The target was the methylated-DNA-[protein]-cysteine S-methyltransferase DNA binding domain-containing protein from a SAR202 cluster bacterium.

Target sequence: MINCANKLPNTFEKIYAVVSSIPLGLVMTYSQVALYSGVTNPRLVGNALFKLNENNRNIPWQRVVNSRGRISDRSQEQMKNQKNLLESEGVCFDENDRIDLDIYGV

Starting antibody Fv, numbered sequentially along each chain: VH: QVQLKESGPGLVAPSQSLSITCTVSGFSLTSSIVHWVRQPPGKGLEWLGIIAGEDVTDYDSALMSRLSISKDNSKSQVFLKMNSLQSTDTAMYYCASQFAIPGQRYIYWGQGTLVTVSA VL: DVLMTQTPLSLPVSLGDQASISCRSSQIPPFSDANNLLEWYLQKPGQSPKLLIYKASKRASGVPDRFSGSGSGTDFTLKISGVEAEDLGVYYCFQIFEDTRTFGGGTQLEIK

Modelled complex:
């Protein structure tokens, strides 16, 4: 007999642990985070990161980018904030707002 | 032209504190990472810590109680401070920056500054 | 704490030989199998270190293709095909972890 209290999805905790492991000055793609978290759907990574404030988590969410090395589409303010944080960590964006994943990717 | 230059005290007495300044030119500290690395004479490289962003830092776990890294972006300077010096802290001290040009991977190093801890 | 062990400590070679240097980490980073955050540096006599290899196998800018890196997990190798006089010096591996970074003890490449 097992009473389970499901207070926070186990998948979110796995995702947060992987994102927290991204070293300063490097990035992961959503697919990489999903892979290392044991999650098959990269959309769950986006959902978990969207809910960070709601879940009282302070992790380096800015270090997650899409497979093209770009910041995911969202409000211009949010995109600018993420870019500023990454640039302050020494991550370089090219003229097309792309991060070279061969250099900066985990 | 990118340049990093360390400036330190040279000779320091045991139990005193060390302060080294890394002055950079040719790139902006606001968009770079700076490492501190030391090398005792005749020995290998030892990573000390890193700084980026608004004072986002990581330190070597064995030294973190004695180390502090800070910067002044407007002066293009990064600072290393280390307390409670012992003779084993005698080393060449380097700063290095992970300044990347798009499509290229390169690390710029200062020439180093020797700090001797001796009575 | 992460410990990086390099072997050999000293590697005498003749010019034109192949050299092989080993680096072993005491711990596996959470994602090391897919992305190897290991770098190789050369420090020539009297000079500051210089980056040769990043992400275990990628050559930094300006590094000749006689340098190649390989490995994953805890075991990494740097190979130099056709050693030249300018390759002499001390080689260091460097492991990047979440909140720390660690150099290996070094391997001195020298002429027989």
């Amino acid at each position: 007999m097992i009473n389970c209290a499901n207070k926070l999805p186990n998948t979110f905790e796995k995702i947060y642990a992987v994102v927290s492991s991204i070293p300063l000055g490097l990035v992961m793609t959503y697919s990489q985070v999903a892979l290392y978290s044991g999650v098959t759907n990269p959309r769950l990574v986006g959902n978990a990161l969207f809910k960070l404030n709601e879940n009282n988590r302070n992790i380096p969410w800015q270090r997650v980018v899409n497979s093209r090395g770009r910041i995911s589409d969202r409000s211009q303010e949010q995109m600018k904030n993420q870019k500023n944080l990454l640039e302050s960590e020494g991550v370089c964006f090219d003229e097309n707002d792309r991060i070279d994943l061969d250099i900066y990717g985990v | 032209q990118v340049q990093l230059k360390e400036s330190g005290p040279g000779l320091v007495a045991p139990s005193q504190s060390l302060s080294i300044t890394c002055t950079v030119s040719g790139f902006s500290l606001t968009s770079s990472i700076v490492h501190w690395v030391r090398q005792p004479p005749g020995k290998g490289l030892e990573w000390l810590g890193i700084i980026a962003g608004e004072d986002v830092t990581d330190y070597d776990s064995a030294l973190m109680s004695r180390l502090s890294i800070s910067k002044d972006n407007s002066k293009s300077q990064v600072f290393l401070k280390m307390n409670s010096l012992q003779s084993t802290d005698t080393a060449m001290y380097y700063c290095a920056s992970q300044f990347a040009i798009p499509g290229q991977r390169y690390i710029y190093w200062g020439q180093g500054t020797l700090v001797t801890v001796s009575a | 704490d992460v410990l990086m062990t390099q072997t050999p400590l000293s590697l005498p070679v003749s010019l034109g030989d192949q050299a092989s240097i080993s680096c072993r980490s005491s711990q596996i980073p959470p994602f090391s199998d897919a992305n190897n955050l290991l770098e190789w540096y050369l420090q020539k006599p009297g000079q500051s270190p210089k980056l040769l290899i990043y992400k275990a196998s990628k050559r930094a800018s300006g590094v000749p293709d006689r340098f190649s890196g390989s490995g994953s997990g805890t075991d990494f190798t740097l190979k130099i095909s056709g050693v030249e006089a300018e390759d002499l010096g001390v080689y260091y591996c460097f492991q990047i972890f979440e909140d720390t970074r660690t150099f290996g003890g070094g391997t001195q490449l020298e002429i027989k």

All structures and binding effects described here, however plausible, were computed rather than measured.

The first round tested heavy A52M/A100L. Ala52, in CDR-H2, lay against target Leu24, and Ala100, in CDR-H3, against target Tyr104. The variant was predicted to bind far less tightly than the starting template. It could not be placed reliably on the target. One or both sites may have lacked room for a larger side chain.

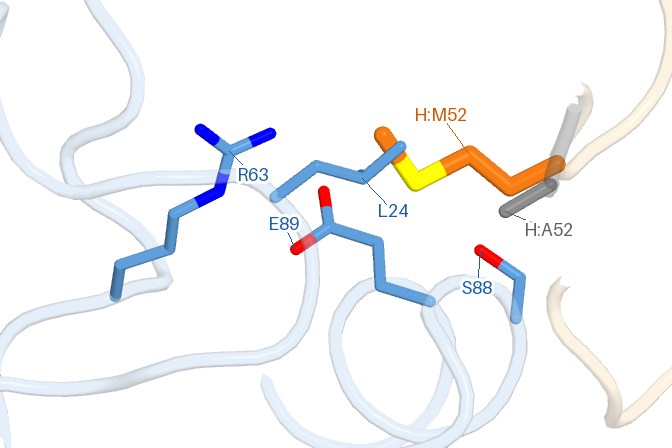
Heavy A52M overlaid on the earlier pose near target Leu24, Arg63, Ser88 and Glu89, with the old side chain gray, the new one orange and target residues blue. Dashes in these pictures mark polar contacts in a single prediction; only those that persist from model to model count as bonds in the text.

Light K55Y replaced a CDR-L2 lysine that hydrogen-bonded to the backbone of target Leu101, Asp102 and Gly105. The computed verdict on binding was strongly unfavorable. Again no dependable pose emerged. A lysine's charged tip can donate to several backbone carbonyls at once, an arrangement that tyrosine probably could not reproduce.

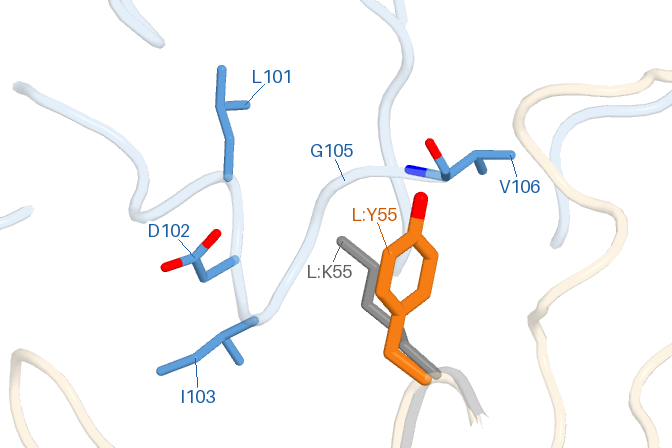
Light K55Y overlaid on the earlier pose, with target Leu101, Asp102, Ile103, Gly105 and Val106.

Next came heavy G53H/Q104D. Gly53 made a backbone-to-backbone hydrogen bond with target Ser88, while Gln104 only grazed target Ile103. The variant was expected to lose a great deal of affinity. His53 rested against Ser88 without the hydrogen bond, and Asp104 remained marginal. Losing that bond may have mattered, as may adding an acid near target Asp100 and Asp102.

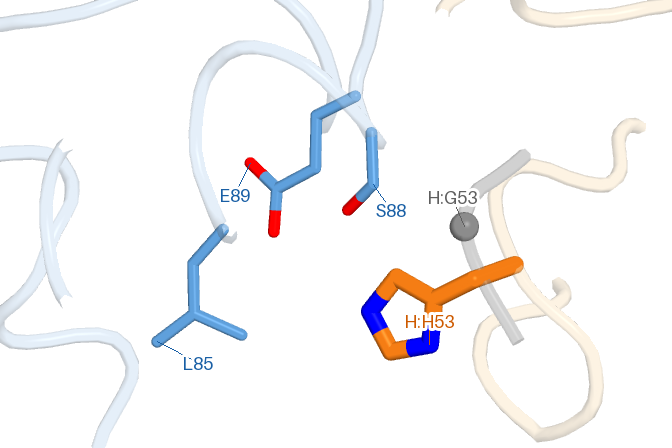
Heavy G53H with target Leu85, Ser88 and Glu89.

Heavy E54N changed a CDR-H2 glutamate that had no lasting contact with the target. On its own, this mutation appeared to favor binding in the model. Asn54 packed against target Ser88 and hydrogen-bonded to it. A short, neutral amide plausibly suited this helix end better than an acid, given that target Glu87 and Glu89 flank the serine. The variant became the template.

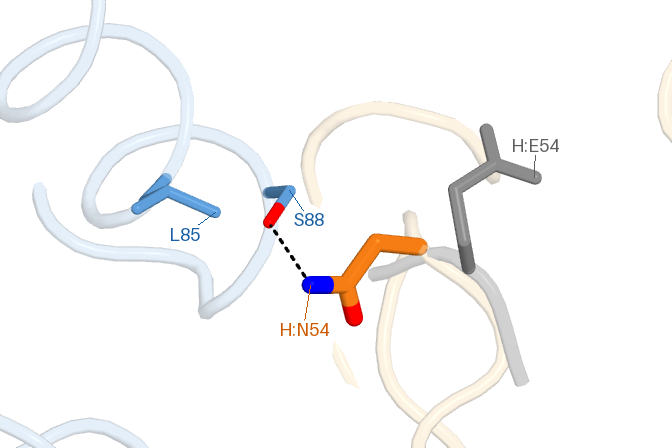
Heavy E54N with target Leu85 and Ser88.

In heavy S31H/G53N, the CDR-H1 serine had skimmed target Glu87, Ser88 and Gly90, and the glycine had held the backbone bond to Ser88. Predicted association was disfavored relative to the template. His31 leaned on Glu87, and Asn53 kept the bond while adding packing against Ser88. Heavy Ile50 gained contact with target Leu24 as heavy Ile33 lost it, so the added bulk may have altered how the loops sat.

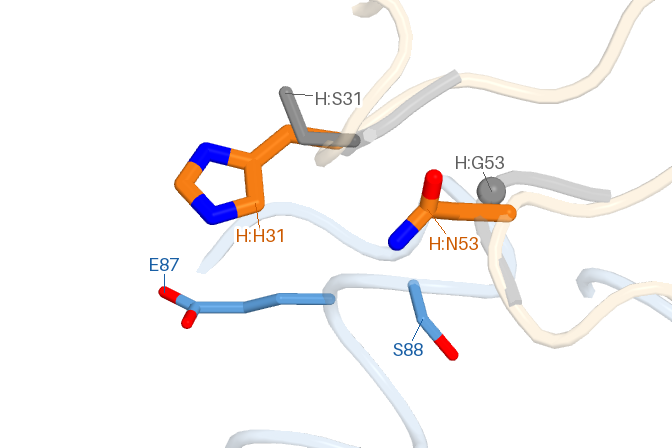
Heavy S31H and G53N with target Glu87 and Ser88.

The following round combined heavy N54S with light R101Q. Asn54 had engaged target Ser88, and Arg101, in CDR-L3, had hydrogen-bonded to the backbone of target Leu24. This variant was modelled as binding less tightly than the template. Ser54 hardly reached Ser88, Gln101 found no steady partner, and light Ala34 left target Tyr36. Both replacements were probably too short to keep the original hydrogen bonds.

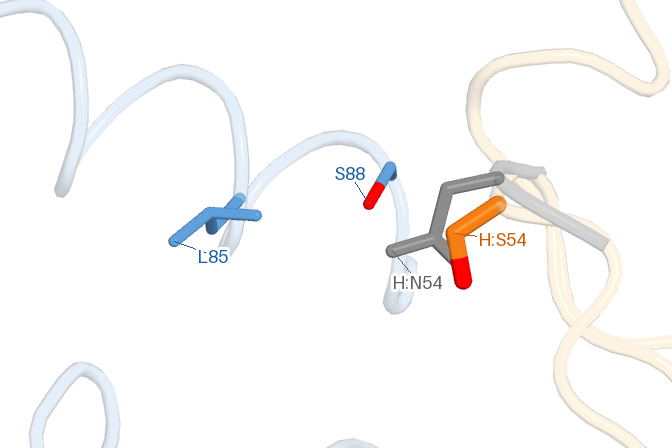
Heavy N54S with target Leu85 and Ser88.

Heavy I33K/I101L altered Ile33, which packed on target Leu24 and Glu89, and Ile101, which brushed target Cys92 and Tyr104. The predicted effect on binding was very unfavorable. Lys33 made only glancing contacts, even with Glu89, and Leu101 just reached target Ile103. Heavy Ala100 and Pro102 left Cys92, and light Arg101 lost its bond to Leu24. A charge may have been a poor substitute for nonpolar packing beside Leu24, although the CDR-H3 mutation could also have contributed.

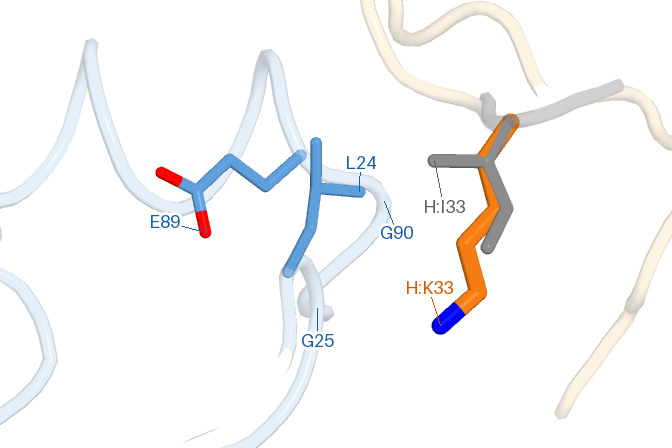
Heavy I33K with target Leu24, Gly25, Glu89 and Gly90.

Heavy G53N/R105L paired the glycine bonded to target Ser88 with a CDR-H3 arginine lying on target Ile103. A large loss of affinity was predicted. Both new residues kept those contacts, but CDR-H3 rearranged: heavy Ala100 and Pro102 came off target Cys92, Ala100 met target Tyr104, and heavy Gly103 hydrogen-bonded to target Asp100. Removing a positive charge beside this acidic stretch may have been part of the cost.

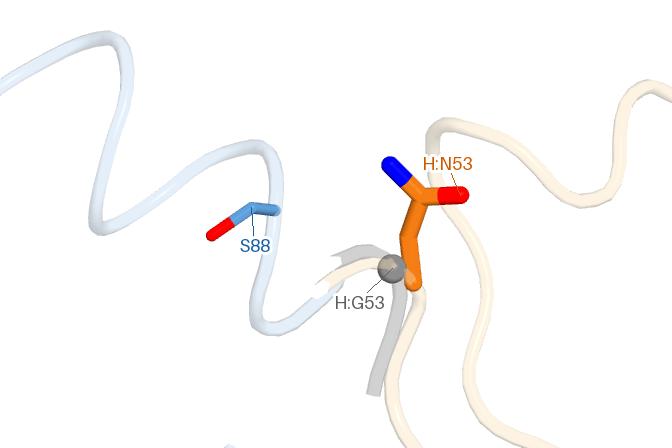
Heavy G53N with target Ser88.

Light K55N put a short amide in place of the lysine bonded to the backbone of target Leu101, Asp102 and Gly105. By itself, it appeared to strongly disfavor binding in the prediction. Asn55 had no stable contact and the pose shifted, taking light Ala34 off target Tyr36 and light Leu37 off target Pro23 and Leu26. The lysine's reach and charge seemed to help anchor the light chain.

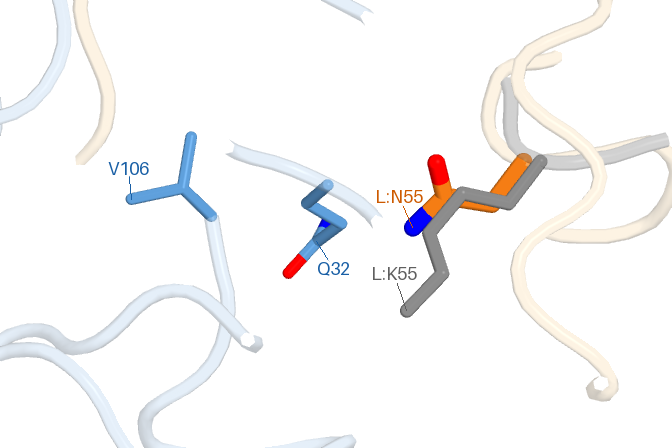
Light K55N with target Gln32 and Val106, the old binder overlaid on the new pose.

Heavy A100W enlarged an alanine that, in this template, sat against target Cys92. Computed association was heavily disfavored. Trp100 spread across target Glu87, Gly90, Val91 and Cys92, so lack of contact did not explain the result. As the earlier variant with leucine here also fared badly, the site probably suited a small residue.

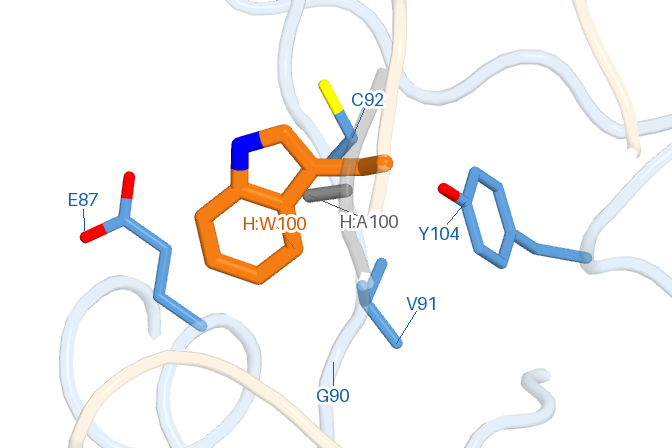
Heavy A100W with target Glu87, Gly90, Val91, Cys92 and Tyr104.

Heavy P102M with light R101M replaced a proline resting on target Cys92 and the arginine bonded to the backbone of target Leu24. The pair was predicted to bind much less tightly than the template. Neither methionine held a contact, and heavy Ala100 moved from Cys92 to target Ile103 and Tyr104. Methionine cannot donate arginine's hydrogen bond, and losing the proline may also have loosened CDR-H3.

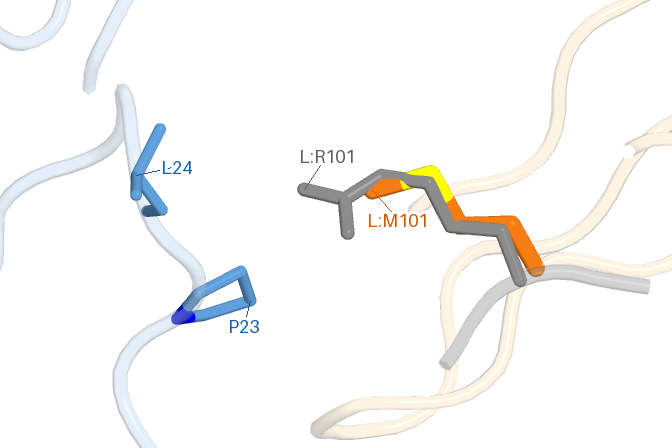
Light R101M with target Pro23 and Leu24.

Heavy I33L was tried with light D33N. Ile33 packed on target Leu24 and Glu89, whereas Asp33, in CDR-L1, had no regular partner. The modelled verdict was favorable. Leu33 kept both contacts, heavy Ile50 joined it on Leu24, and Asn33 stayed clear of the target. Leucine's different branching may have improved the fit around Leu24, though removing the light-chain charge could also have helped. Both mutations entered the template.

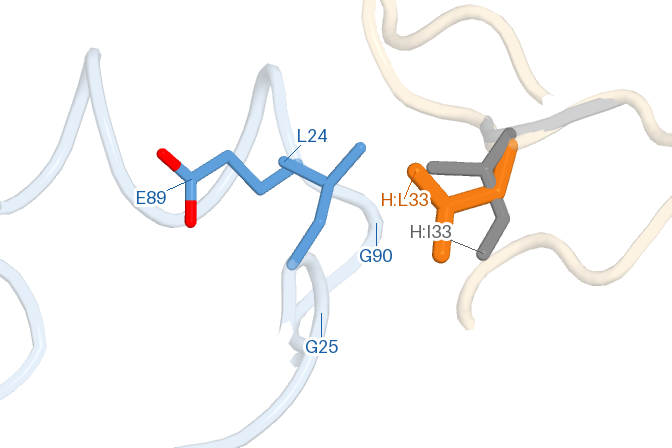
Heavy I33L with target Leu24, Gly25, Glu89 and Gly90.

Heavy S32K/P102E changed a serine at the fringe of target Glu87, Ser88 and Gly90, together with the proline on target Cys92. The variant was expected to keep roughly the template's affinity. Lys32 merely brushed Gly90 and Cys92, and Glu102 made no steady contact. Heavy Ala100 lost Cys92 and light Phe31 lost target Val18. The contacts did not explain this tolerance, but it suggested that Cys92 packing was dispensable. The template stayed unchanged.

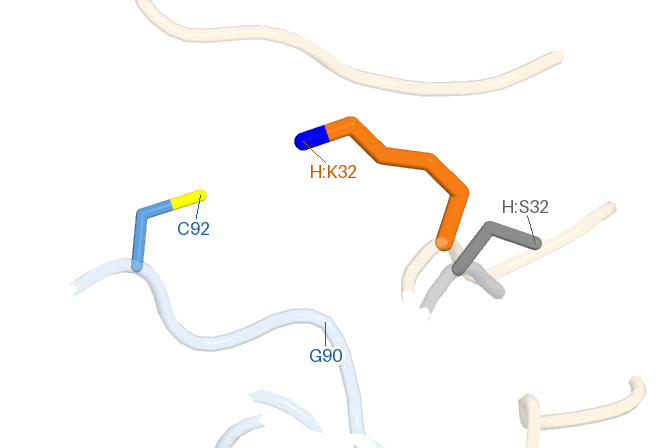
Heavy S32K with target Gly90 and Cys92.

Heavy G53N was then tested alone, at the glycine whose backbone bonded to target Ser88. In isolation, it appeared to disfavor predicted binding. The bond survived, Asn53 packed on Ser88, and heavy Pro102 gained target Asp94. Since every variant with a side chain here had fallen behind, the loop may have needed glycine's small size or backbone freedom.

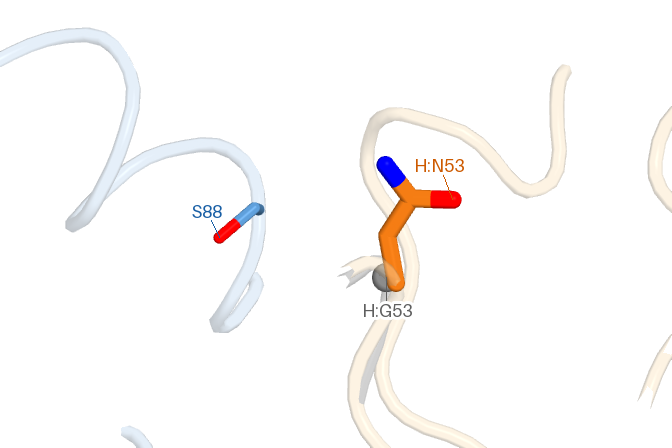
Heavy G53N with target Ser88.

Light K55N was applied to the updated template, where Lys55 still bonded to the backbone of target Leu101, Asp102 and Gly105. Modelled association was disfavored, though less severely than before. Asn55 only grazed Asp102. As with tyrosine, the likeliest cause was the loss of a long, charged donor to the target backbone.

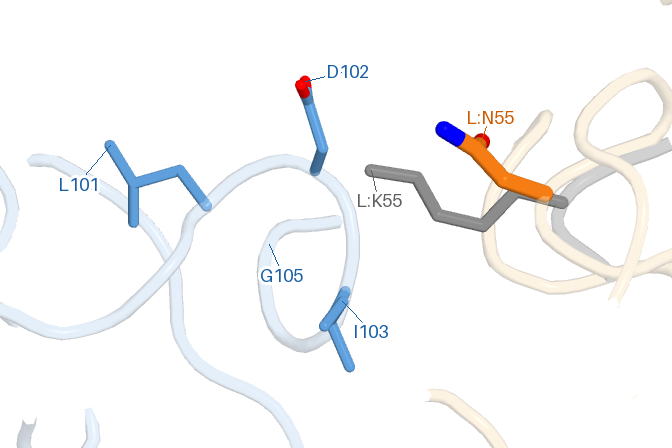
Light K55N with target Leu101, Asp102, Ile103 and Gly105.

Heavy D58Y with light E98N removed two acids: Asp58, in CDR-H2, at the edge of target Leu24, and Glu98, in CDR-L3, against target Ser21. The variant was predicted to bind about as tightly as the template. Tyr58 packed on Leu24 while heavy Val56 lost it. Asn98 stayed on Ser21, joined by light Pro30. The gains and losses may have cancelled, and neither mutation was kept.

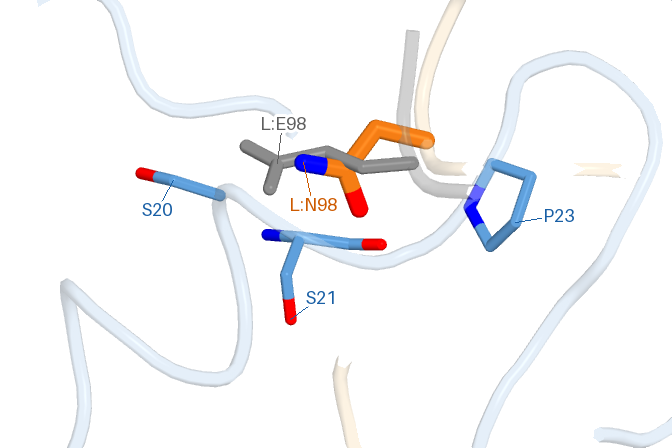
Light E98N with target Ser20, Ser21 and Pro23.

Heavy I101V and light N35R both affected peripheral residues, with Ile101 skimming target Cys92 and Tyr104 and Asn35 skimming target Val106. The computed verdict was neutral. Val101 kept the same faint contacts, Arg35 settled on nothing, and heavy Val56 slipped off target Leu24. Neither position seemed to contribute much, and the template was retained.

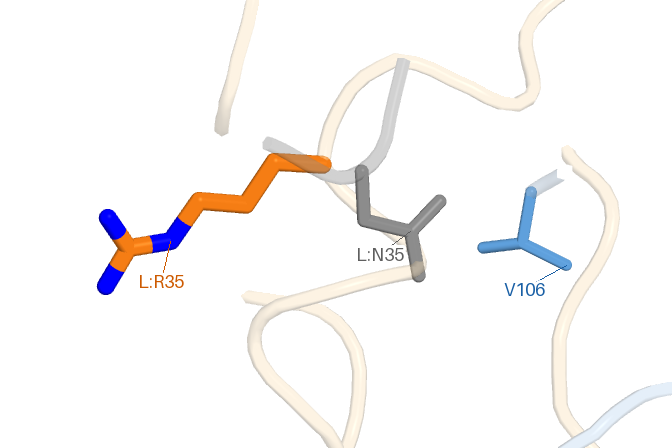
Light N35R with target Val106.

Heavy D58E with light E98G returned to the aspartate bordering target Leu24 and the glutamate on target Ser21. The variant was predicted to gain affinity. The longer Glu58 packed on Leu24 as heavy Val56 lost that contact, and Gly98 only brushed Ser21 and target Pro23. Tyrosine at heavy 58 had also reached Leu24 without a net gain, so that contact was an incomplete explanation, and the glycine may have given CDR-L3 useful room. Both mutations were kept.

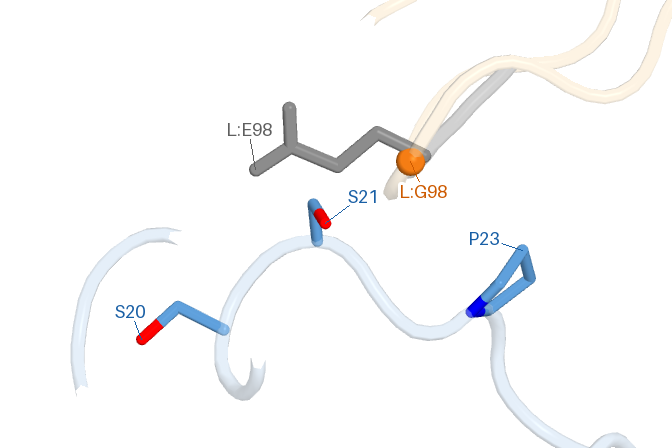
Light E98G with target Ser20, Ser21 and Pro23.

That variant, carrying heavy I33L/E54N/D58E and light D33N/E98G, was the best overall. It had a confidently modelled interface and was predicted to bind far better than the starting design.

Final sequence: VH: QVQLKESGPGLVAPSQSLSITCTVSGFSLTSSLVHWVRQPPGKGLEWLGIIAGNDVTEYDSALMSRLSISKDNSKSQVFLKMNSLQSTDTAMYYCASQFAIPGQRYIYWGQGTLVTVSA VL: DVLMTQTPLSLPVSLGDQASISCRSSQIPPFSNANNLLEWYLQKPGQSPKLLIYKASKRASGVPDRFSGSGSGTDFTLKISGVEAEDLGVYYCFQIFGDTRTFGGGTQLEIK

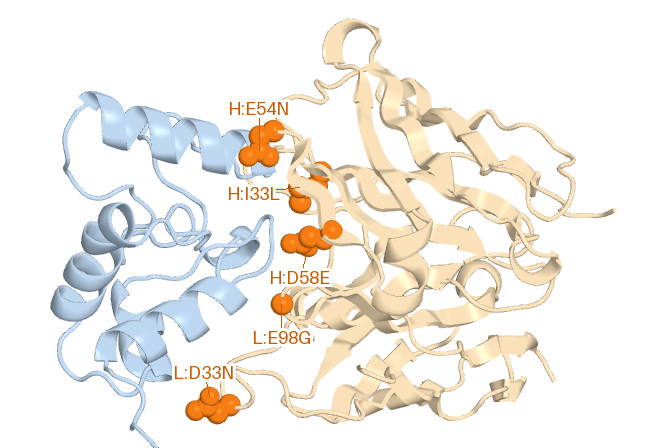
The final complex, with the target pale blue, the binder pale orange and the side chains that differ from the start as orange spheres.

The predictions favored a binder that surrounded target Leu24 with nonpolar surface, supplied by heavy Leu33, Ile50, Ala52 and probably the stem of Glu58, while light Arg101 hydrogen-bonded to its backbone. At target Ser88 they favored glycine at heavy 53 for the backbone bond and a neutral amide at heavy 54. E54N was the only gain traced to a single mutation, although in the final model Asn54 packed on Ser88 without its earlier hydrogen bond.

Along the backbone of target Leu101, Asp102 and Gly105, the clear preference was for lysine at light 55. Light Lys58 and heavy Arg105 lay nearby on target Asp102 and Ile103. Light Phe31, Leu37 and Ile96, never varied, provided aromatic and aliphatic cover for the patch including target Pro23, Leu26, Met28, Tyr36 and Val106.

The predictions argued against replacing light Lys55, adding a side chain at heavy 53 or putting bulk at heavy 100. On the weaker evidence of paired mutations, they also disfavored losing light Arg101 or heavy Arg105, enlarging heavy Ala52 and placing a charge at heavy 33. They favored modest changes that preserved the hydrogen bonds to the target backbone, whereas extra contact from a larger side chain was no guarantee of improvement.